Side-chain substitutions in a helical minibinder against SdhE

The site considered here, on the FAD assembly factor SdhE from Commensalibacter, places hydrophobic side chains beside acidic ones and exposed loop backbone. A binder must cover the nonpolar surface while offering partners to the polar groups it screens from water. All structures and binding outcomes below come from computation, and none has been measured.

Target sequence: MVEQKENISSLEARKRRLIYRATHRGTFEADLIIGQFAMMNVPAMTIIEIEDFEKIMELADTDLMLWLTGFEPYPKKIESPVFLSLYHFAQQNKPNKH

Starting 88-residue minibinder: HHHHDDDDDDDEFEEFIEEYLRRMRRRFRRLQRKAERDRHARRRLIRLAKLMLQFLSRWRRQLPEGSDAHREIDDFERLLRKALDYFQ

Computed backbone of the complex, before any changes:
Amino acid sequence: MVEQKENISSLEARKRRLIYRATHRGTFEADLIIGQFAMMNVPAMTIIEIEDFEKIMELADTDLMLWLTGFEPYPKKIESPVFLSLYHFAQQNKPNKH
Amino acid sequence: HHHHDDDDDDDEFEEFIEEYLRRMRRRFRRLQRKAERDRHARRRLIRLAKLMLQFLSRWRRQLPEGSDAHREIDDFERLLRKALDYFQ
Repeated sequence: MVEQKENISSLEARKRRLIYRATHRGTFEADLIIGQFAMMNVPAMTIIEIEDFEKIMELADTDLMLWLTGFEPYPKKIESPVFLSLYHFAQQNKPNKH
Repeated sequence: HHHHDDDDDDDEFEEFIEEYLRRMRRRFRRLQRKAERDRHARRRLIRLAKLMLQFLSRWRRQLPEGSDAHREIDDFERLLRKALDYFQ
């Protein structure tokens, strides 16, 4: 019981750090797209999803934005349910959705 | 169910949104100035303004009417729409 309460407090701290990292990427586009995704989705993430998002936040912004825009195919090894959610979010928010 | 800081979270959330919006607004203003002289910056501005308007409409529904954050959204939406009218 005590461990579970400490894990919940630690999880909330990780969520806050993820939202901060996602909104402080350094470019307008990254802060907008990745930041908005994090603010909308991180609060409800499970610990497994948090771990996956933390891995995504370690990727270089230039590579990540090329992948998210679809300008380059993303490497299969970075694929996770959270990555796919972010990818589809970025695709839905492109100006020309033909 | 235990003690939750939901009321503190609401105040913290509004403050976070206000800070985020102020940062994005400053960046948009810088891009707006570049867009006068640079066609790539102009295209970038148009794309980002449309995207930002979509997100602001979502946040408006989550914030109390009359709050500082709600007013920040209103001001930013006005700025974005004027920029689109000018550059499109």

Two binder helices meet the site. Each design is compared with the parent sequence, meaning the best so far, and its substitutions are kept only where stated. Residues belong to the binder unless marked as the target's.

The first design changes Leu51 to Ile in the second helix, where leucine touches target Leu32 and Asn93. Versus the parent sequence, this variant is probably about as good a binder. Isoleucine keeps target Leu32 and trades Asn93 for Pro95, while Arg27 loses a hydrogen bond to target Gly26. The position appears to tolerate a differently branched hydrophobic group.

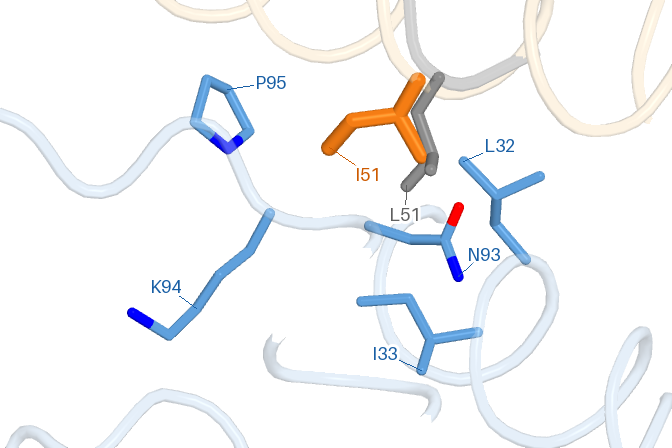
Leu51 to Ile, with the old side chain gray, the new one orange, and target residues including Leu32, Asn93 and Pro95 blue. Only one of the repeated predictions is pictured each time, with dashes for its possible hydrogen bonds; the text follows the consensus of the predictions, so the two can differ.

Met52 to Ile alters a second-helix residue resting on target Leu32. Judged against the parent sequence, it confers improved predicted binding and is carried forward. Isoleucine reaches target Phe28 as well as Leu32, so its branched side chain probably fills this hydrophobic patch more completely.

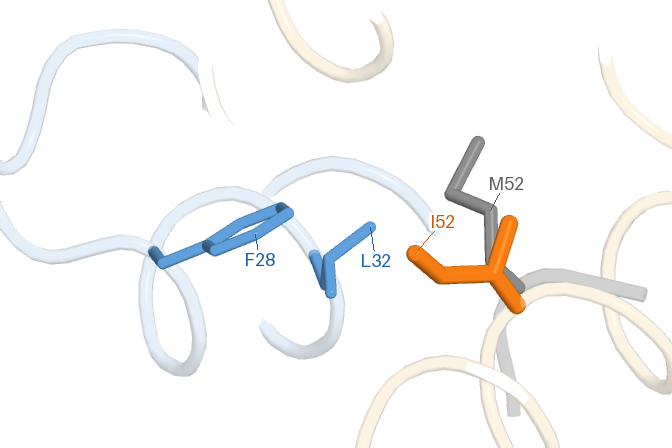
Met52 to Ile beside target Phe28 and Leu32.

Phe55 to Ile replaces a second-helix ring lying against target Leu32, Gln36, Phe89 and Asn93. With this substitution included, the binder is expected to underperform the parent sequence by a wide margin. No reliable bound arrangement emerges, though a plausible explanation is that isoleucine cannot span the surface the ring covers.

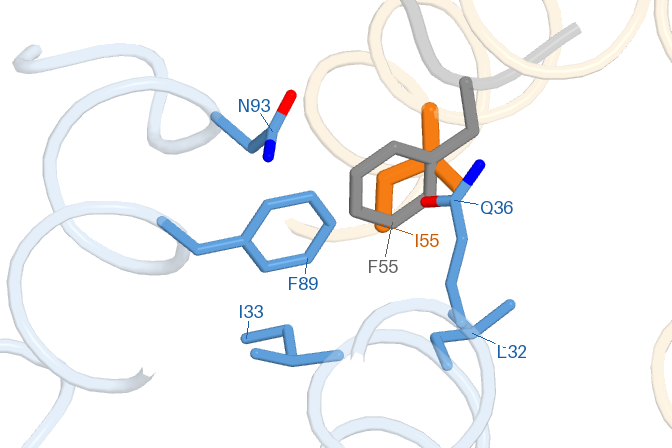
Phe55 to Ile among target Leu32, Gln36, Phe89 and Asn93.

Leu48 to Pro changes a second-helix contact with target Phe28 and Glu29. With proline, the binder is predicted to hold the target far less firmly. Pro48 touches only target Phe28, Arg44 loses its salt bridge to target Glu29, and Tyr20 and Arg27 also lose contacts. Proline lacks a backbone amide hydrogen and probably distorts the helix.

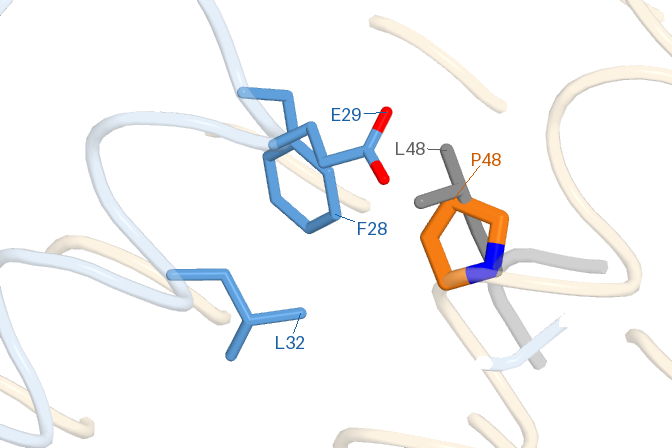
Leu48 to Pro near target Phe28, Glu29 and Leu32.

Leu51 to Asn replaces a leucine that now rests on target Asn93. Versus the parent sequence, this variant is probably much the weaker binder. Its placement is uncertain. Since isoleucine is tolerated here, the cost may come from asparagine's polarity and its low tendency to form helices.

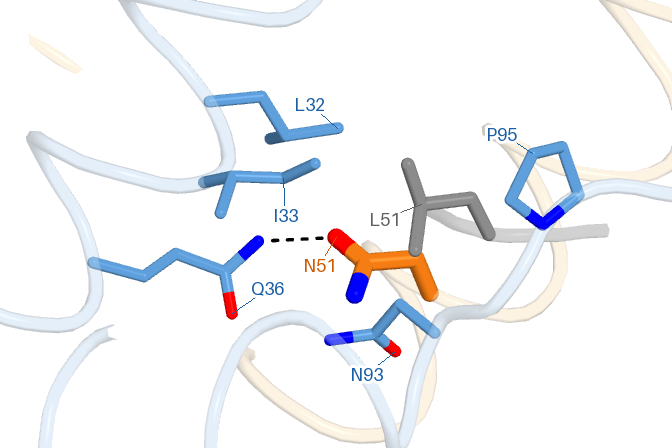
Leu51 to Asn near target Leu32, Asn93 and Pro95.

One design combines Arg23 to Tyr, Met24 to Trp and Arg27 to Gln in the first helix with Arg58 to Met in the second. Arg23 and Arg27 form salt bridges with target Asp31, Met24 touches target Phe28, Asp31 and Leu32, and Arg58 touches target Met40. Judged against the parent sequence, the set confers greatly diminished predicted binding. The new contacts cannot be assigned. Lost charge pairing and crowding by tryptophan are both possible causes.

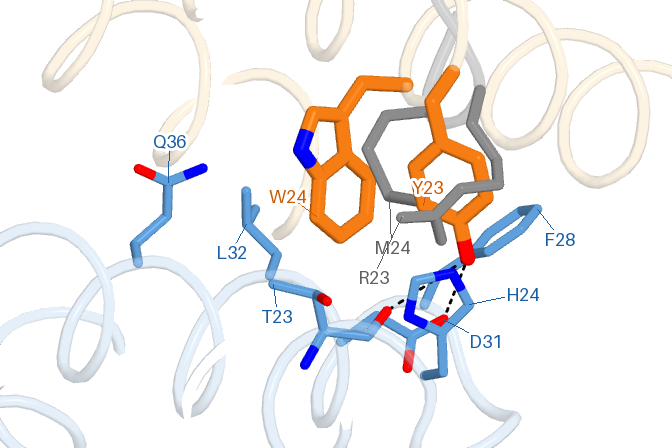
Met24 to Trp and Arg23 to Tyr near target Thr23, Phe28, Asp31 and Leu32.

Phe13 to Trp enlarges a first-helix ring that only grazes target Ile19, Met39 and Pro43. With tryptophan included, the binder is expected to outbind the parent sequence, and the substitution is kept. Trp13 settles against target Ile19 and Met39, although Tyr20 loses its packing against target Asp31. The larger ring probably closes a gap over this nonpolar surface.

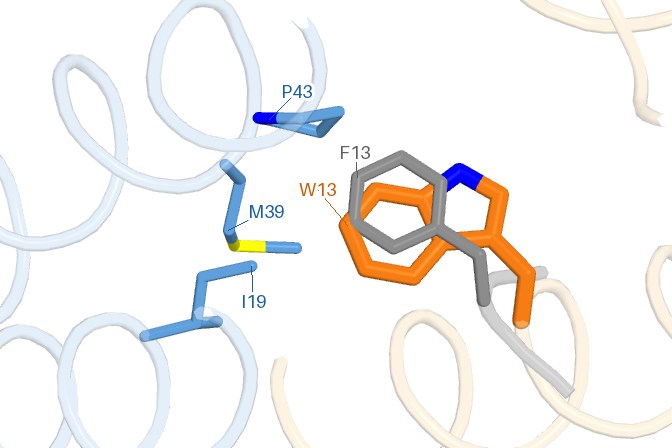
Phe13 to Trp beside target Ile19, Met39 and Pro43.

The next design joins Glu12 to Ala and Arg27 to Lys in the first helix with Arg47 to His and Leu48 to Tyr in the second. Glu12, Arg27 and Arg47 pair with target Arg16, Asp31 and Glu29, respectively, and Leu48 touches target Phe28 and Glu29. With these substitutions, the binder is predicted to hold the target far more firmly, and all four are carried forward.

Ala12 gives up its salt bridge, whereas Lys27 preserves the bonds to target Asp31 and the Gly26 backbone. His47 leaves target Glu29 to form a hydrogen bond with the backbone of target Asn93 and lie against Lys94 and Pro95. Tyr48 adds target Leu32 and Pro95 to leucine's contacts, and Phe16 gains target Tyr20. Broader coverage around target Pro95 may explain the gain, but no substitution is tested alone.

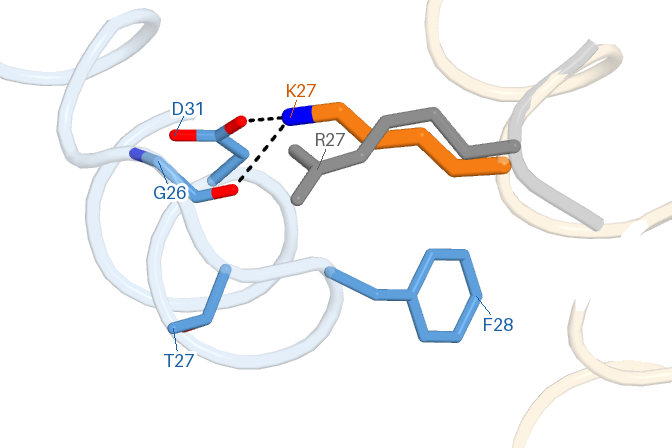
Arg27 to Lys beside target Gly26, Thr27, Phe28 and Asp31.

Trp59 to Met replaces a second-helix ring resting on target Met39. Versus the parent sequence, this variant is probably the weaker binder. Methionine only brushes target Gln36 and Met39, suggesting that a broad side chain is needed to make good contact here.

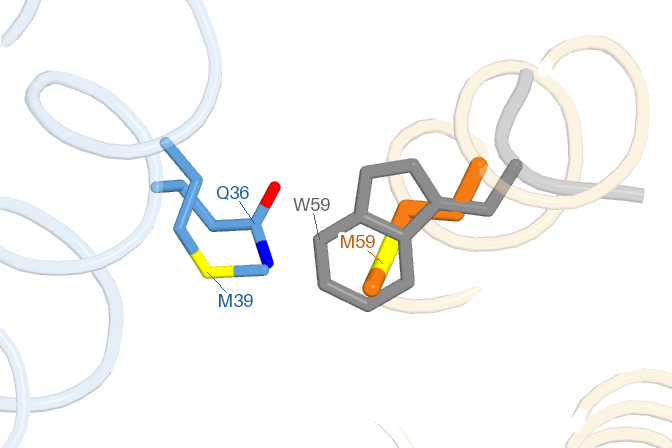
Trp59 to Met beside target Gln36 and Met39.

Ala12 to Gly, Tyr20 to Trp, Lys27 to Ser and Arg58 to Thr come together. Ala12 has no lasting contact, while Tyr20, in the first helix, forms hydrogen bonds with target Gln36 and the Asp31 backbone. Lys27 bonds to target Gly26 and Asp31, and Arg58 touches target Met40. Judged against the parent sequence, the set confers greatly diminished predicted binding. Trp20 and Ser27 still touch the target but lack those bonds, Thr58 makes no lasting contact, and Arg23 loses its salt bridge. Leaving target Asp31 without these partners is a likely contributor.

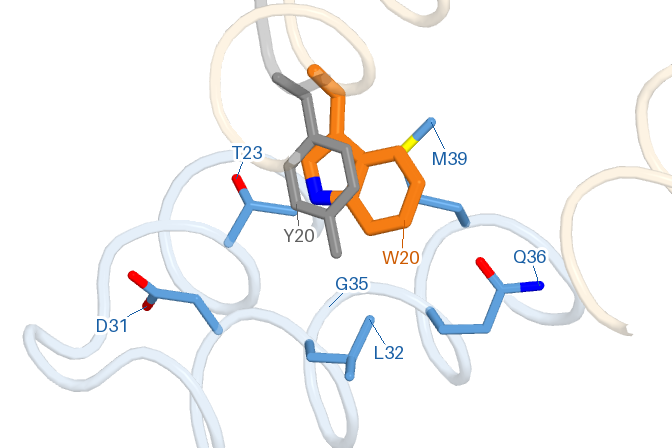
Tyr20 to Trp among target Thr23, Asp31, Leu32, Gln36 and Met39.

Another design carries Asp9 to Met, Phe28 to Leu, Ile52 to Arg and Phe55 to Ile. In the first helix, Asp9 pairs with target Arg16 and Phe28 meets the target's own Phe28, while Ile52 and Phe55 both cover target Leu32. With these included, the binder is expected to fall far short of the parent sequence. No dependable complex is obtained. Phe55 to Ile is already costly alone, and a charge in the hydrophobic patch may add to the penalty.

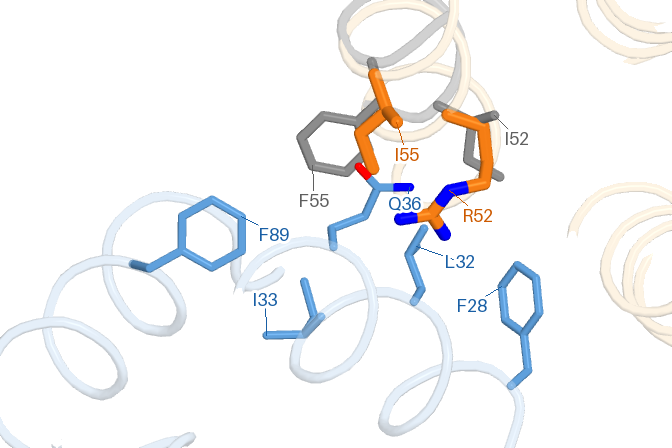
Phe55 to Ile and Ile52 to Arg, overlaid on the parent's pose, near target Phe28, Leu32 and Phe89.

Tyr20 to Ala, Arg44 to Lys, Tyr48 to Asn and Leu51 to Met are made together. Tyr20 links target Thr23, Asp31, Gln36 and Met39, Arg44 pairs with target Glu29, Tyr48 spans target Phe28 to Pro95 across the surface, and Leu51 touches target Asn93. With this set, the binder is predicted to hold the target far less firmly. Its bound position is unresolved, but removing two well-packed aromatic rings plausibly leaves much of the site uncovered.

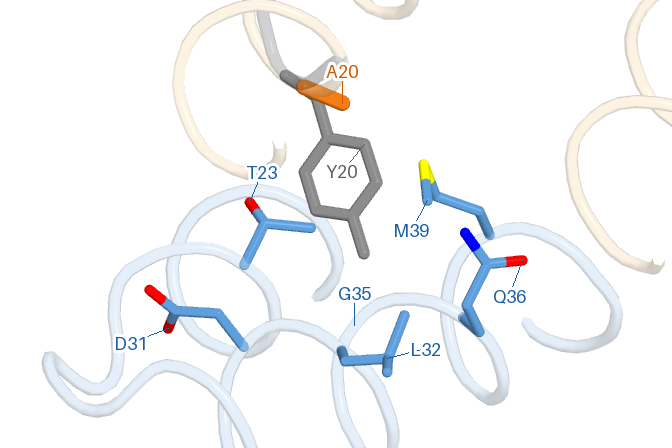
Tyr20 to Ala, overlaid on the parent's pose, near target Thr23, Asp31, Gln36 and Met39.

Met24 to Leu alters the side chain against target Phe28, Asp31 and Leu32. Versus the parent sequence, this variant is probably about an equally good binder, and methionine stays. Leucine touches the same residues, so either medium-sized hydrophobic group seems adequate.

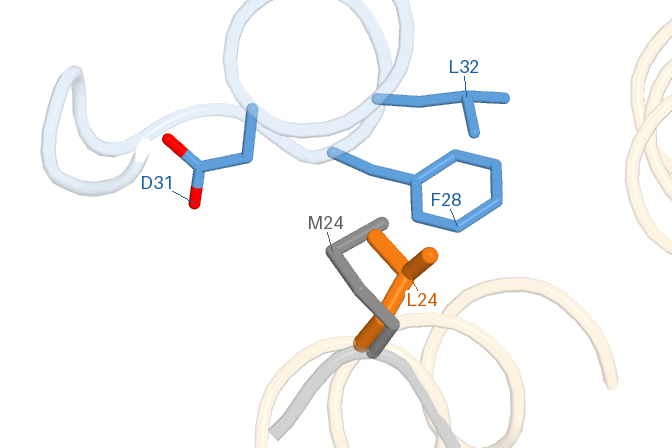
Met24 to Leu beside target Phe28, Asp31 and Leu32.

His47 to Lys replaces the ring that bonds to the backbone of target Asn93 and lies against Lys94 and Pro95. Judged against the parent sequence, it confers diminished predicted binding. Lysine retains only target Pro95, suggesting that histidine's hydrogen bond and compact shape suit this loop better than a flexible charged chain.

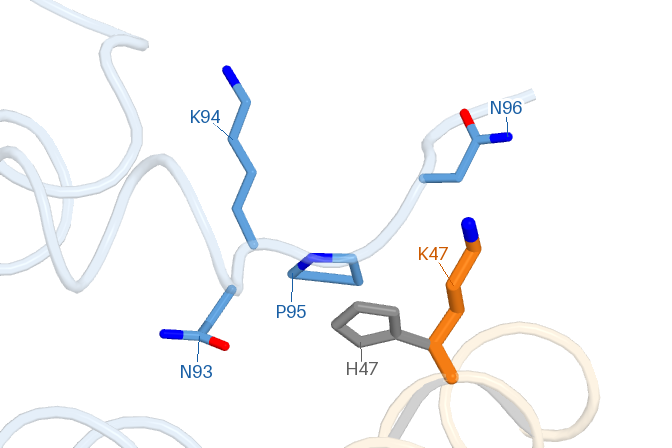
His47 to Lys beside target Asn93, Lys94 and Pro95.

Arg58 to Glu reverses the charge of a residue touching target Met40. With glutamate included, the binder is expected to track the parent sequence closely, and arginine stays. Glu58 has no persistent partner on the target, which implies that the original contact contributes little.

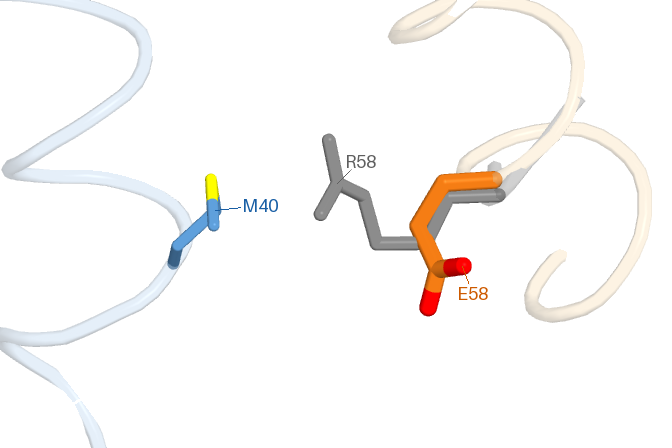
Arg58 to Glu near target Met40.

Asp9 to Glu, Arg23 to His, Met24 to Leu and Leu51 to Met form one design. Asp9 and Arg23 pair with target Arg16 and Asp31, respectively, Met24 covers target Phe28 and Leu32, and Leu51 touches target Asn93. With these substitutions, the binder is predicted to hold the target far less firmly. Both salt bridges disappear, although His23 forms a hydrogen bond with target Asp31. Leu24 and Met51 remain packed, but Phe16 loses target Met39 and Tyr20 its bond to target Gln36. Since Leu24 is tolerated alone, the lost charge pairs are a plausible cause.

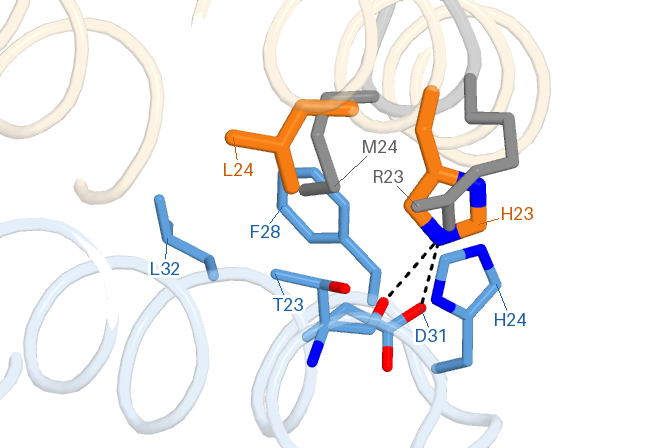
Arg23 to His and Met24 to Leu near target Thr23, Phe28, Asp31 and Leu32.

Phe16 to Pro, Met24 to Ile, Phe28 to Leu and Leu51 to Lys are combined. Phe16, in the first helix, covers target Ile19, Tyr20, Thr23 and Met39. Met24 and Phe28 both meet target Phe28, and Leu51 touches target Asn93. Versus the parent sequence, this variant is probably much the weaker binder. Pro16 makes no lasting contact, Ile24 and Leu31 lose target Phe28, and Leu28 and Lys51 only skim the surface. New contacts, such as Ile17 against target Met39, apparently cannot offset the lost packing and possible helix distortion.

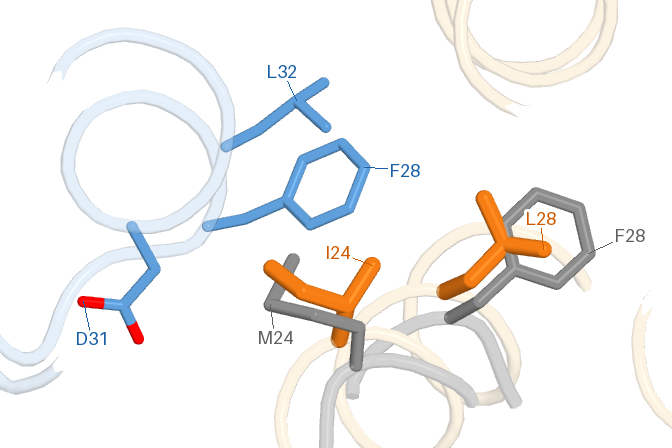
Met24 to Ile and Phe28 to Leu beside target Phe28, Asp31 and Leu32.

The best design overall carries Glu12 to Ala, Phe13 to Trp, Arg27 to Lys, Arg47 to His, Leu48 to Tyr and Met52 to Ile. Its interface is modelled with confidence, and it is predicted to bind far better than the starting design.

Its sequence: HHHHDDDDDDDAWEEFIEEYLRRMRRKFRRLQRKAERDRHARRRLIHYAKLILQFLSRWRRQLPEGSDAHREIDDFERLLRKALDYFQ

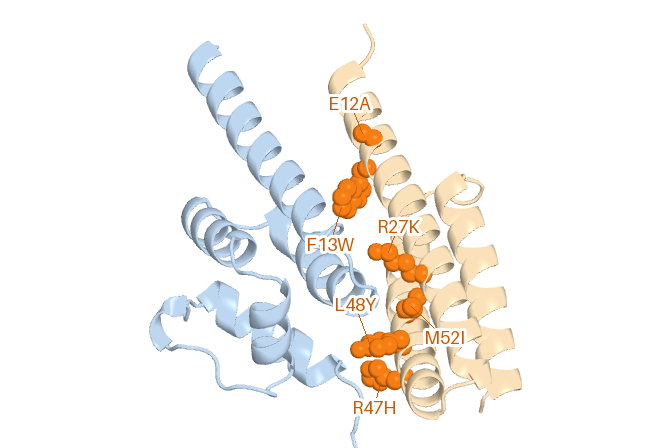
The whole complex, with the target pale blue, the binder pale orange and side chains that differ from the start as orange spheres.

The predictions favor a binder that surrounds target Phe28 and Leu32 with hydrophobic side chains: methionine or leucine at 24, isoleucine at 52, and rings at 28, 48 and 55, with the most direct evidence among those rings for Phe55. Tryptophans at 13 and 59, together with Phe16, cover the surface around target Met39, and position 51 suits leucine or isoleucine.

Among polar contacts, they favor histidine at 47 against the target backbone near Pro95. Combined substitutions suggest, less directly, keeping positive charges at 23 and 27 for target Asp31, the hydrogen-bonding Tyr20, and the salt bridges from Asp9 and Arg44 to target Arg16 and Glu29. Position 58 tolerates charge reversal. The predictions disfavor proline within the helices, smaller replacements for the interface rings, and polar or charged groups at the hydrophobic positions.